Scientist: How does an antibody hold a mostly helical surface where acidic and basic side chains lie among small nonpolar patches? Covering a charge costs it contact with water, so something has to compensate. The target is small ribosomal subunit protein uS15 from Synechococcus elongatus, and the binder is an antibody Fv.

The target sequence is: MSLTQARKQEIFEAYQIHPTDTGSADVQVAVLSERISRLSQHLQQNKKDFASRTGLLRLIGQRKRLLAYILKQDRDRYKALIERLGIRG

The starting design is: VH: QVQLVQSGAEVKKPGASVKVSCKAFGYTFTKVQIHWVRQAPGQGLEWVGWILPNNGNTNYAQKFQGRVTMTRDTSISTAYMELSRLRSDDTAVYYCARPKPRTGAADIWGQGTMVTVSS VL: DIQMTQSPSSVSASVGDRVTIACRASESIKNLLNWYQQRPGKAPQLLIYAADLLASGVPSRFSGSGSGTDFTLTINSLQPEDFATYYCQQARKDSLTFGGGTKLEIK

Predicted starting complex, target first:
């Protein structure tokens, strides 16, 4: 499930500090979390879509690596991000 | 247009409870925390707590722990703050606000709800 | 808990003056400090975020500076509409802590 341009812009505005910060780890985690949520919902209704299941696992792995990076740099930043996105950890 | 609209003023007696509502328009309600901030007459701004509408998780300032409950109804994009065992020093304007997640900067505030606690 | 100390608590100034308001955090908050303007009877309005970035629609006579623990809001060439109360607010932690406010009054 791809995100609309309007939704991507909403996420950028919420999670960037500077307008040019579209590639920061926080922004990337927020975008991945939206894609994971949409793909998970799709798979609840399309349980045999194995290509999408493989894509979901890849997105979860990408987010996990970015969260680990953020945690190493700044524990308070990590805690705030997971609580604001509702990630279990 | 993004906005937060709050319920009307309340007058309460000591020992009662009050529940203030905050309805969100124009953004994805479930994805952004709602914070509650109060301001007693002639005083500064005091953070009360937040709720994340997605999962209902909350965090309350220590001063209000045990007396405040924050809830939401995602079907009508509305957050609630309930304060119990009211005292006269709970008299304040109660605001809801939507701080941006990364900067904590609240660019959107409700209009405020005056809660008066008097005998 | 991060404590935010604002100074002065009030200031009298004339239109055209330059005014500086200080905010100090009890521990480093990096650049996660926001400034608000509040006019009587109204909700606070965001003025500056992330220490030095102007919010949308805010005039360029407002500027912010600082990092770590010491922050400053500056208003150049004060206008009649600038007489209000100003609050700093930290966002380093999950909780939001405000300074005590600075009331800017007409001399």
């Amino acid at each position: 499930m791809s995100l609309t341009q309007a939704r991507k812009q909403e996420i950028f505005e919420a999670y960037q500090i500077h307008p040019t910060d579209t590639g920061s780890a926080d922004v990337q985690v927020a975008v991945l979390s939206e894609r994971i949520s949409r793909l998970s919902q799709h798979l609840q209704q399309n349980k045999k879509d194995f290509a999408s299941r493989t894509g979901l696992l890849r997105l979860i792995g990408q987010r996990k690596r970015l969260l680990a990076y953020i945690l190493k740099q700044d524990r308070d930043r990590y805690k705030a991000l997971i609580e604001r996105l509702g990630i279990r950890g | 247009q993004v906005q937060l609209v709050q319920s009307g003023a309340e007058v309460k007696k000591p020992g009662a409870s009050v529940k203030v509502s905050c309805k969100a328009f124009g953004y994805t309600f479930t994805k952004v925390q709602i914070h509650w901030v109060r301001q007693a007459p002639g005083q500064g701004l005091e953070w009360v707590g937040w709720i994340l509408p997605n999962n209902g998780n909350t965090n309350y300032a220590q001063k209000f722990q045990g007396r405040v409950t924050m809830t939401r109804d995602t079907s009508i994009s509305t957050a609630y703050m309930e304060l119990s065992r009211l005292r006269s020093d709970d008299t304040a304007v109660y605001y809801c606000a939507r701080p941006k997640p990364r900067t904590g900067a609240a660019d959107i505030w409700g209009q405020g709800t005056m809660v008066t606690v008097s005998s | 808990d991060i404590q935010m100390t604002q100074s002065p608590s009030s200031v009298s100034a004339s239109v055209g003056d330059r005014v500086t308001i200080a905010c100090r955090a009890s521990e480093s908050i990096k650049n996660l400090l926001n400034w608000y303007q509040q006019r009587p009877g109204k909700a606070p309005q965001l003025l500056i975020y992330a220490a030095d970035l102007l919010a949308s629609g805010v005039p360029s006579r407002f500027s912010g500076s600082g990092s770590g623990t010491d922050f400053t809001l500056t208003i150049n060439s004060l206008q009649p509409e600038d007489f209000a109360t100003y609050y700093c607010q930290q966002a380093r932690k999950d909780s939001l802590t405000f300074g005590g406010g600075t009331k800017l009054e007409i001399k």

Colleague: The structures and outcomes here are all predictions, with no measurements behind them. Residues are numbered sequentially along each chain, without an antibody numbering scheme. Each candidate is made from the best design so far and compared with it.

Scientist: Does heavy-chain P101->S bind more poorly than the start, or more strongly?

Colleague: More poorly, by prediction. Serine replaces a rigid ring in CDR-H3 with a small polar group, which may loosen the loop. Neither this candidate nor the start can be placed reliably on the target, so contacts cannot confirm that.

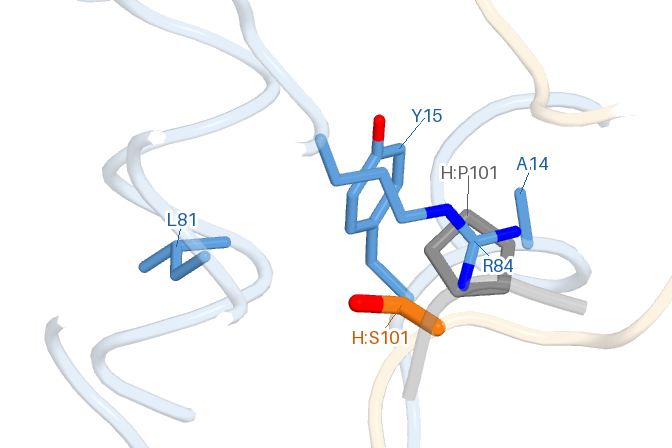
Heavy-chain P101->S, with the old side chain in gray, the new one in orange, and target A14, Y15, L81 and R84 in blue. Dashes in these pictures mark polar contacts in a single prediction; the text counts only contacts that most of the models share.

Scientist: Does heavy-chain Q33->R represent an improvement?

Colleague: No, a predicted regression. A neutral amide in CDR-H1 becomes a longer, positively charged side chain. Size or charge could be responsible, but the binding arrangement remains uncertain.

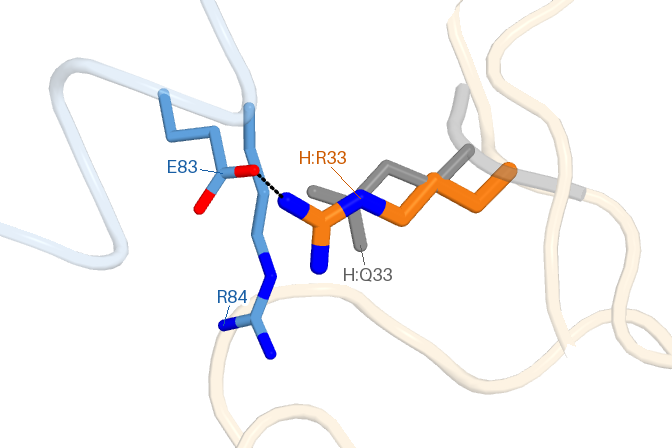
Heavy-chain Q33->R, with target E83 and R84.

Scientist: With light-chain A50->V, would the binder hold on more firmly?

Colleague: No, it is expected to hold about as firmly as before, so alanine stays. Valine adds nonpolar bulk to CDR-L2, with no dependable contacts to interpret in either version.

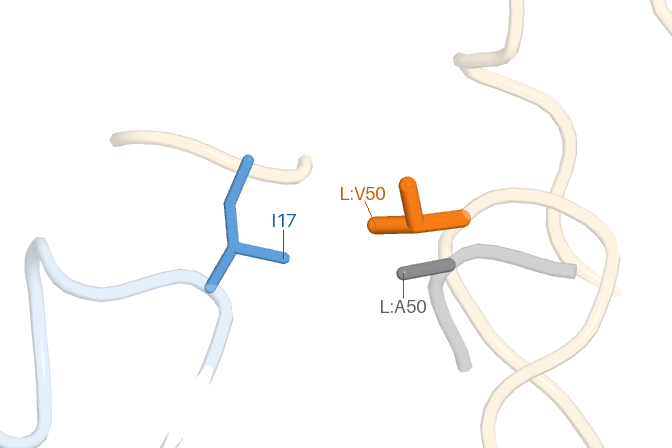
Light-chain A50->V, with target I17.

Scientist: Is heavy-chain Q33->V predicted to be the better binder?

Colleague: No, it is predicted worse. Valine is shorter than glutamine and lacks its hydrogen-bonding amide. Without a settled complex, I cannot say whether either difference matters.

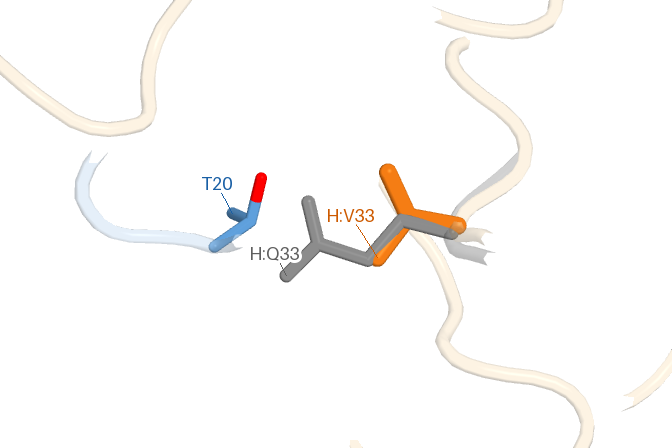
Heavy-chain Q33->V, with the old binder laid onto the new pose and target T20 drawn.

Scientist: Does light-chain L53->T enhance binding?

Colleague: No, computed binding is essentially unaltered. The CDR-L2 leucine has no reliable placement, while threonine hydrogen-bonds to target H18. That bond may only repay the cost of taking both groups from water. Leucine stays.

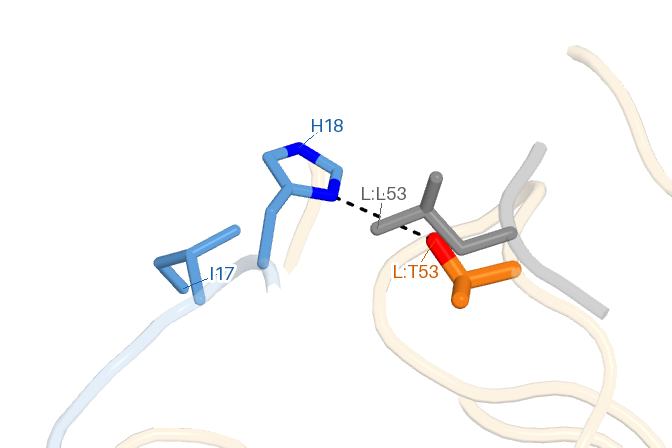
Light-chain L53->T, with target I17 and H18.

Scientist: If light-chain A91->H were made, would binding suffer?

Colleague: Yes, it is predicted to suffer. A polar ring replaces a methyl group in CDR-L3. Space may be limited there, though neither complex is defined well enough to show it.

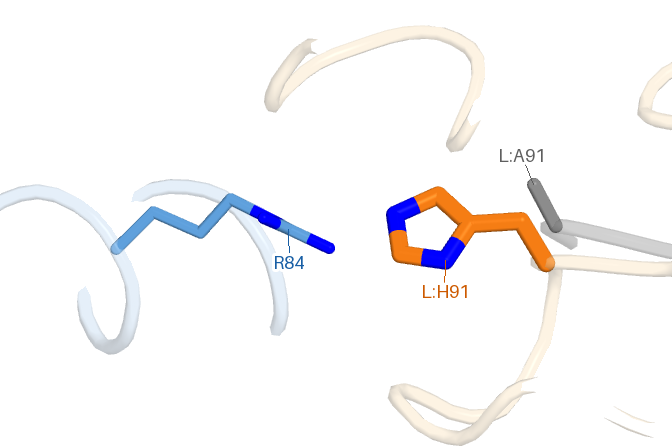
Light-chain A91->H, with target R84.

Scientist: What is your opinion of heavy-chain L52->Q: weaker or stronger than the best design so far?

Colleague: Weaker, in the prediction. Glutamine makes this CDR-H2 position polar, perhaps removing a useful hydrophobic surface. The contacts are uncertain both before and after.

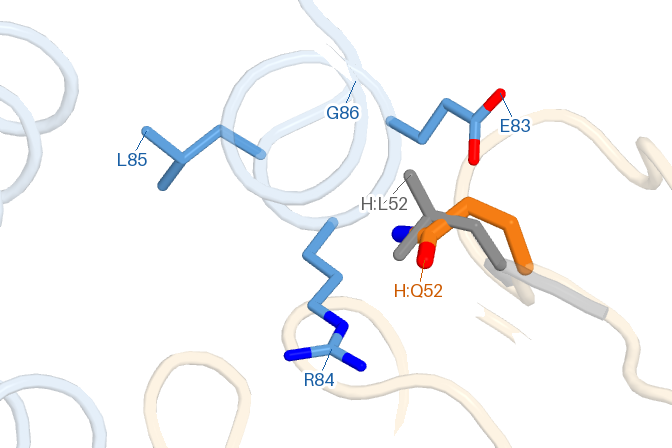
Heavy-chain L52->Q, with target E83, R84, L85 and G86.

Scientist: Is light-chain K30->N an improvement?

Colleague: No, modelled binding is neither better nor worse. The CDR-L1 lysine's contacts are unresolved, and the shorter, uncharged asparagine only grazes target D74. Lysine is retained.

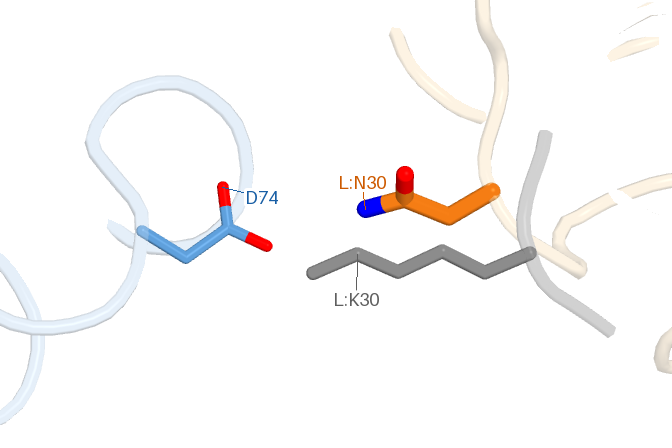
Light-chain K30->N, with target D74.

Scientist: Would heavy-chain W50->P give a firmer hold?

Colleague: No, the predicted hold is about the same. Exchanging a large aromatic side chain for proline is a drastic change to CDR-H2, but with neither version settling on the target, there may be little to lose. The start remains the best design so far.

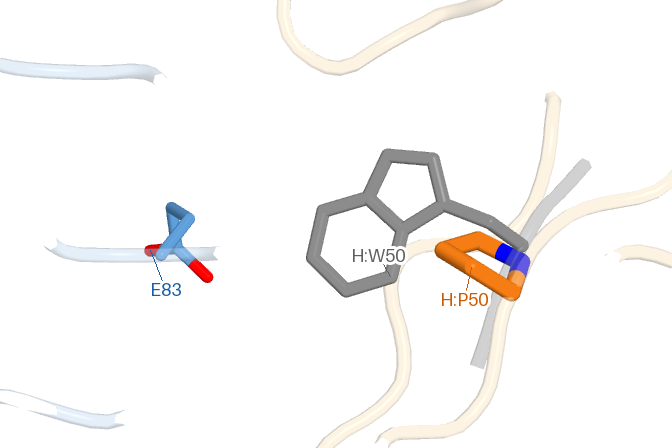
Heavy-chain W50->P, with target E83.

Scientist: Is heavy-chain K31->L the better binder here?

Colleague: Yes, it is predicted better, and it carries forward. Where lysine has no trustworthy placement, this CDR-H1 leucine rests against target E10, I11, A14 and Y15, and its backbone hydrogen-bonds to that tyrosine. Leucine plausibly suits this helix face because it covers nonpolar surface without burying a charge of its own.

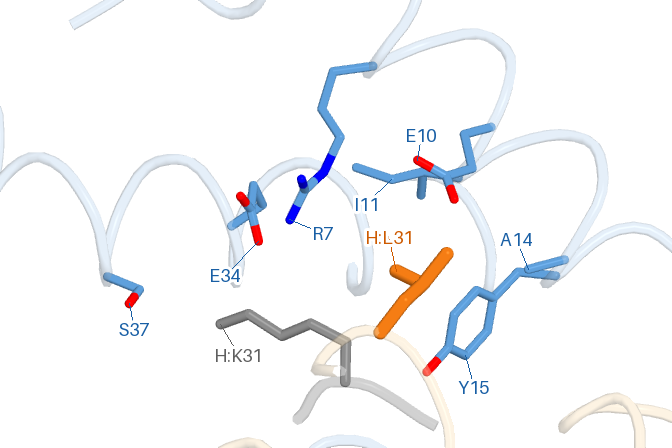
Heavy-chain K31->L, with target residues including E10, I11, A14 and Y15.

Scientist: Does the combination heavy-chain G104->E / light-chain S95->P enhance binding?

Colleague: Yes, it enhances predicted binding, and both substitutions are kept. The CDR-H3 glycine has no lasting target contact, whereas glutamate forms a salt bridge with target R84. Light-chain position 95 makes no consistent contact as either residue, though proline might stiffen CDR-L3. The salt bridge is an appealing explanation, but the substitutions arrive together, so neither can take the credit alone.

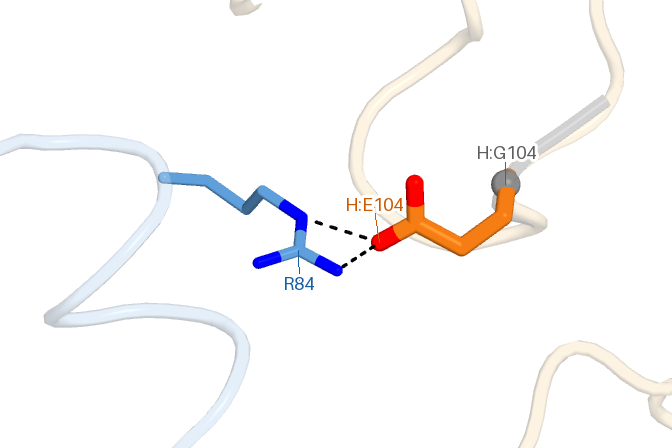
Heavy-chain G104->E, with target R84.

Scientist: Would binding suffer with heavy-chain P99->L?

Colleague: Yes, it is expected to, and proline stays. Neither residue engages the target steadily, so direct contacts do not explain the loss. Proline restricts the backbone and may help shape CDR-H3.

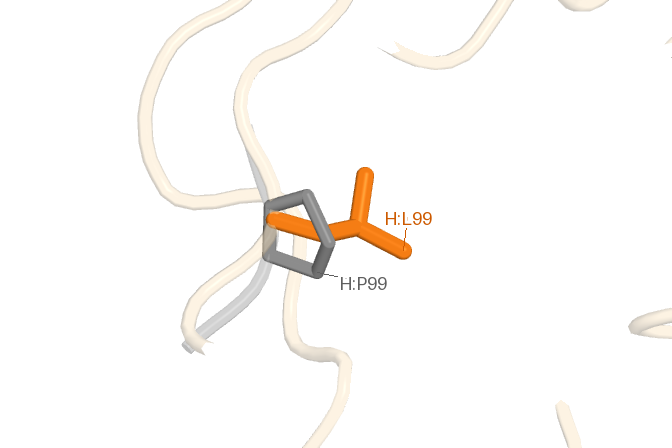
Heavy-chain P99->L, with no target residue close enough to be drawn.

Scientist: Would you say heavy-chain L31->S binds more poorly or more strongly than the best design so far?

Colleague: More poorly, as modelled. Leucine at this stage lies against target E10 and A14 and keeps its backbone hydrogen bond to target Y15. Serine loses those interactions and merely brushes target R7, Y15 and R84. It is probably too small and polar to cover the patch, and leucine remains.

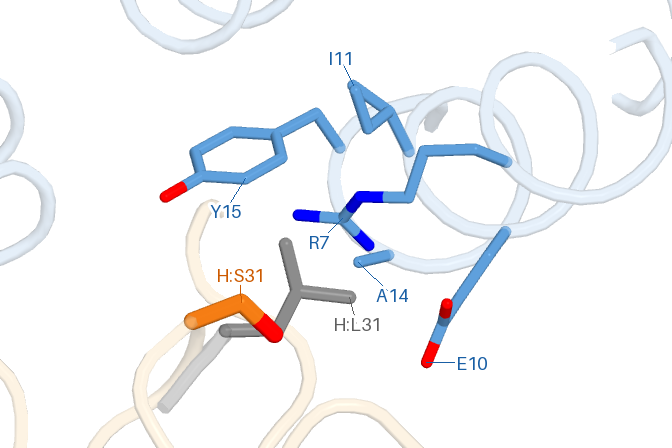
Heavy-chain L31->S, with target R7, E10, I11, A14 and Y15.

Scientist: Does light-chain R92->Y represent an improvement?

Colleague: Yes, a predicted improvement, and it is kept. The CDR-L3 arginine makes salt bridges with target D74 and D76. Tyrosine gives those up, but hydrogen-bonds to D74, lies against both aspartates and target R77, and bonds to R77 through its backbone.

Target R77 also gains packing from light-chain L32 and hydrogen bonds from the backbones of light-chain A91 and heavy-chain R102, while its close approach to the positive charge of R102 disappears. Heavy-chain L31 loses its backbone bond to target Y15. I infer that accommodating R77 outweighs the losses in this setting.

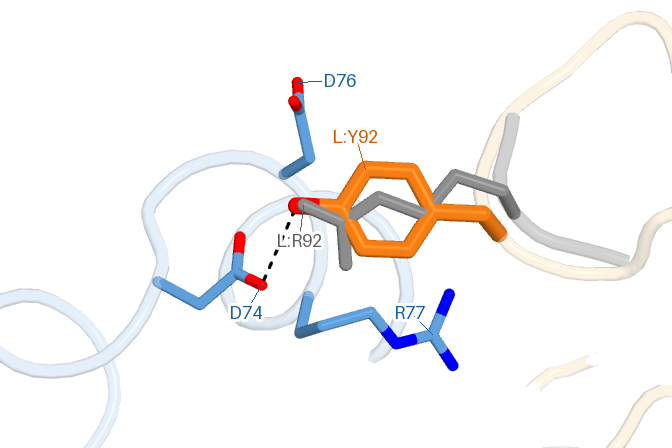
Light-chain R92->Y, with target D74, D76 and R77.

Scientist: In this background, would heavy-chain P99->L hold the target more firmly?

Colleague: No, far less firmly by prediction. Again, neither side chain has a persistent target contact. Losses in both backgrounds support a role for proline in loop shape, although that remains an inference.

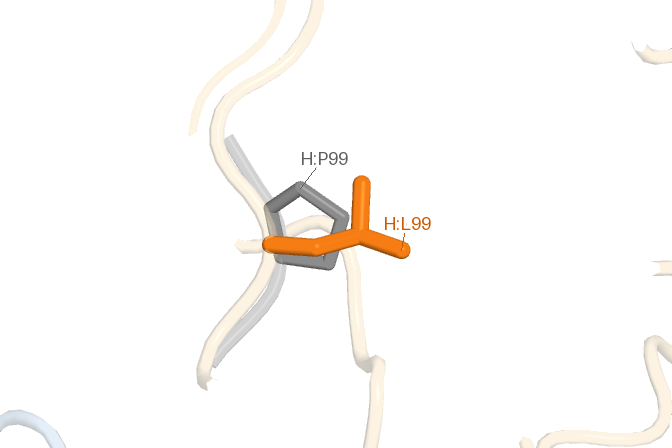
Heavy-chain P99->L, with no target residue near enough to appear.

Scientist: Is heavy-chain A106->F predicted to bind better?

Colleague: No, it is predicted far worse, so alanine stays. Neither residue touches the target consistently, but contacts shift elsewhere. Heavy-chain P101 loses its packing against target R84, and light-chain L32 against target R77. Heavy-chain R102 loses its backbone bond to R77, and their positive charges come close. New packing of heavy-chain E104 on R84 and a hydrogen bond from light-chain Y92 to target D76 apparently cannot compensate. The bulky ring may be displacing CDR-H3.

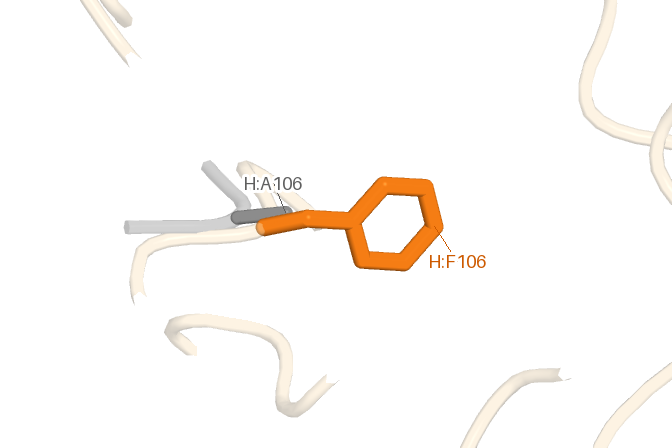
Heavy-chain A106->F, with no target residue within drawing range.

Scientist: Does heavy-chain Q33->I enhance binding?

Colleague: Yes, computed binding improves, and isoleucine carries forward. Glutamine both hydrogen-bonds to target R84 and rests against it. Isoleucine keeps only the packing, and heavy-chain W50 now joins in. Arginine has a hydrocarbon stem and a flat face that nonpolar groups can cover, which may explain the gain. Yet valine fares worse than glutamine in the starting design, so isoleucine's extra reach or the intervening substitutions probably matter too.

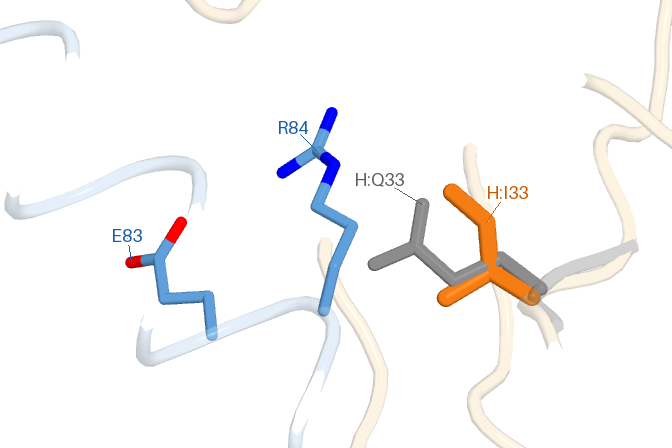
Heavy-chain Q33->I, with target E83 and R84.

Scientist: If light-chain Y92->R were made now, would binding suffer?

Colleague: No, it is predicted to hold steady, and tyrosine stays. Arginine restores the salt bridges to target D74 and D76, and heavy-chain L31 regains its backbone bond to target Y15. In exchange, target R77 loses the packing and backbone bonds that accompany tyrosine and again sits near the charge of heavy-chain R102. The arrangements seem to balance here, and the contacts do not explain why tyrosine's earlier advantage disappears.

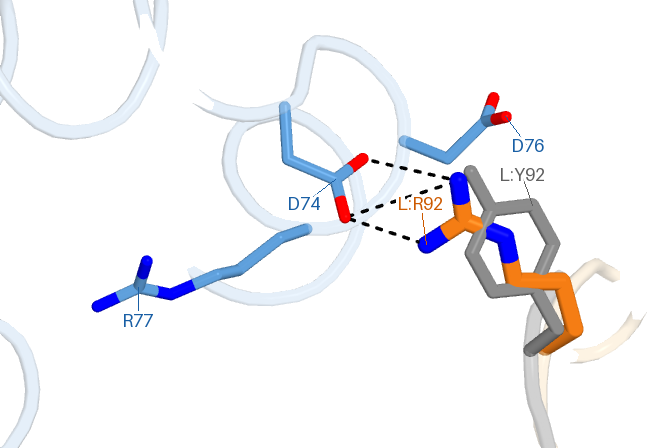
Light-chain Y92->R, with target D74, D76 and R77.

Scientist: Which candidate is best overall?

Colleague: The one carrying heavy-chain K31->L / Q33->I / G104->E and light-chain R92->Y / S95->P. It is predicted to bind far better than the start, with a confidently modelled interface.

Its sequence is: VH: QVQLVQSGAEVKKPGASVKVSCKAFGYTFTLVIIHWVRQAPGQGLEWVGWILPNNGNTNYAQKFQGRVTMTRDTSISTAYMELSRLRSDDTAVYYCARPKPRTEAADIWGQGTMVTVSS VL: DIQMTQSPSSVSASVGDRVTIACRASESIKNLLNWYQQRPGKAPQLLIYAADLLASGVPSRFSGSGSGTDFTLTINSLQPEDFATYYCQQAYKDPLTFGGGTKLEIK

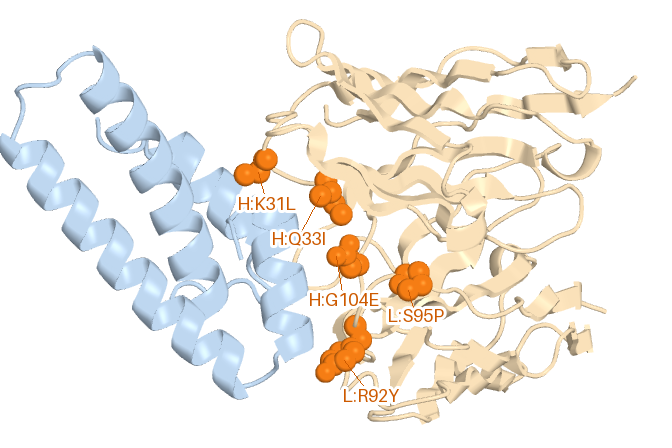
The whole final complex, with the target pale blue, the binder pale orange and the side chains that differ from the start as orange spheres.

Scientist: What does this target want from a binder, then?

Colleague: The predictions favor nonpolar cover alongside well-placed polar partners. Target E10 and A14 take leucine at heavy-chain 31 in preference to lysine or serine, while heavy-chain T28 hydrogen-bonds to target R7 and E10. Target R84 is covered by heavy-chain I33, W50, L52 and P101, with its charge met by heavy-chain E104 and light-chain D94, although the latter sits near the like charge of target E83.

Heavy-chain R102 supplies a long, positive side chain that lies along target Y15 and I17 and pairs with target D21 and D26. Light-chain K30 pairs with target D74. These roles rest on the final model's contacts. Light-chain 92 accepts either tyrosine, which engages target R77 as well as the nearby aspartates, or arginine, which forms salt bridges with those aspartates.

The predictions also favor keeping the prolines at heavy-chain 99 and 101, and avoiding arginine or valine at heavy-chain 33, glutamine at heavy-chain 52, and bulky rings at light-chain 91 and heavy-chain 106. The largest predicted losses come at heavy-chain 99 and 106, which make no steady contact themselves, so preserving the shape of CDR-H3 appears to be part of fitting this target.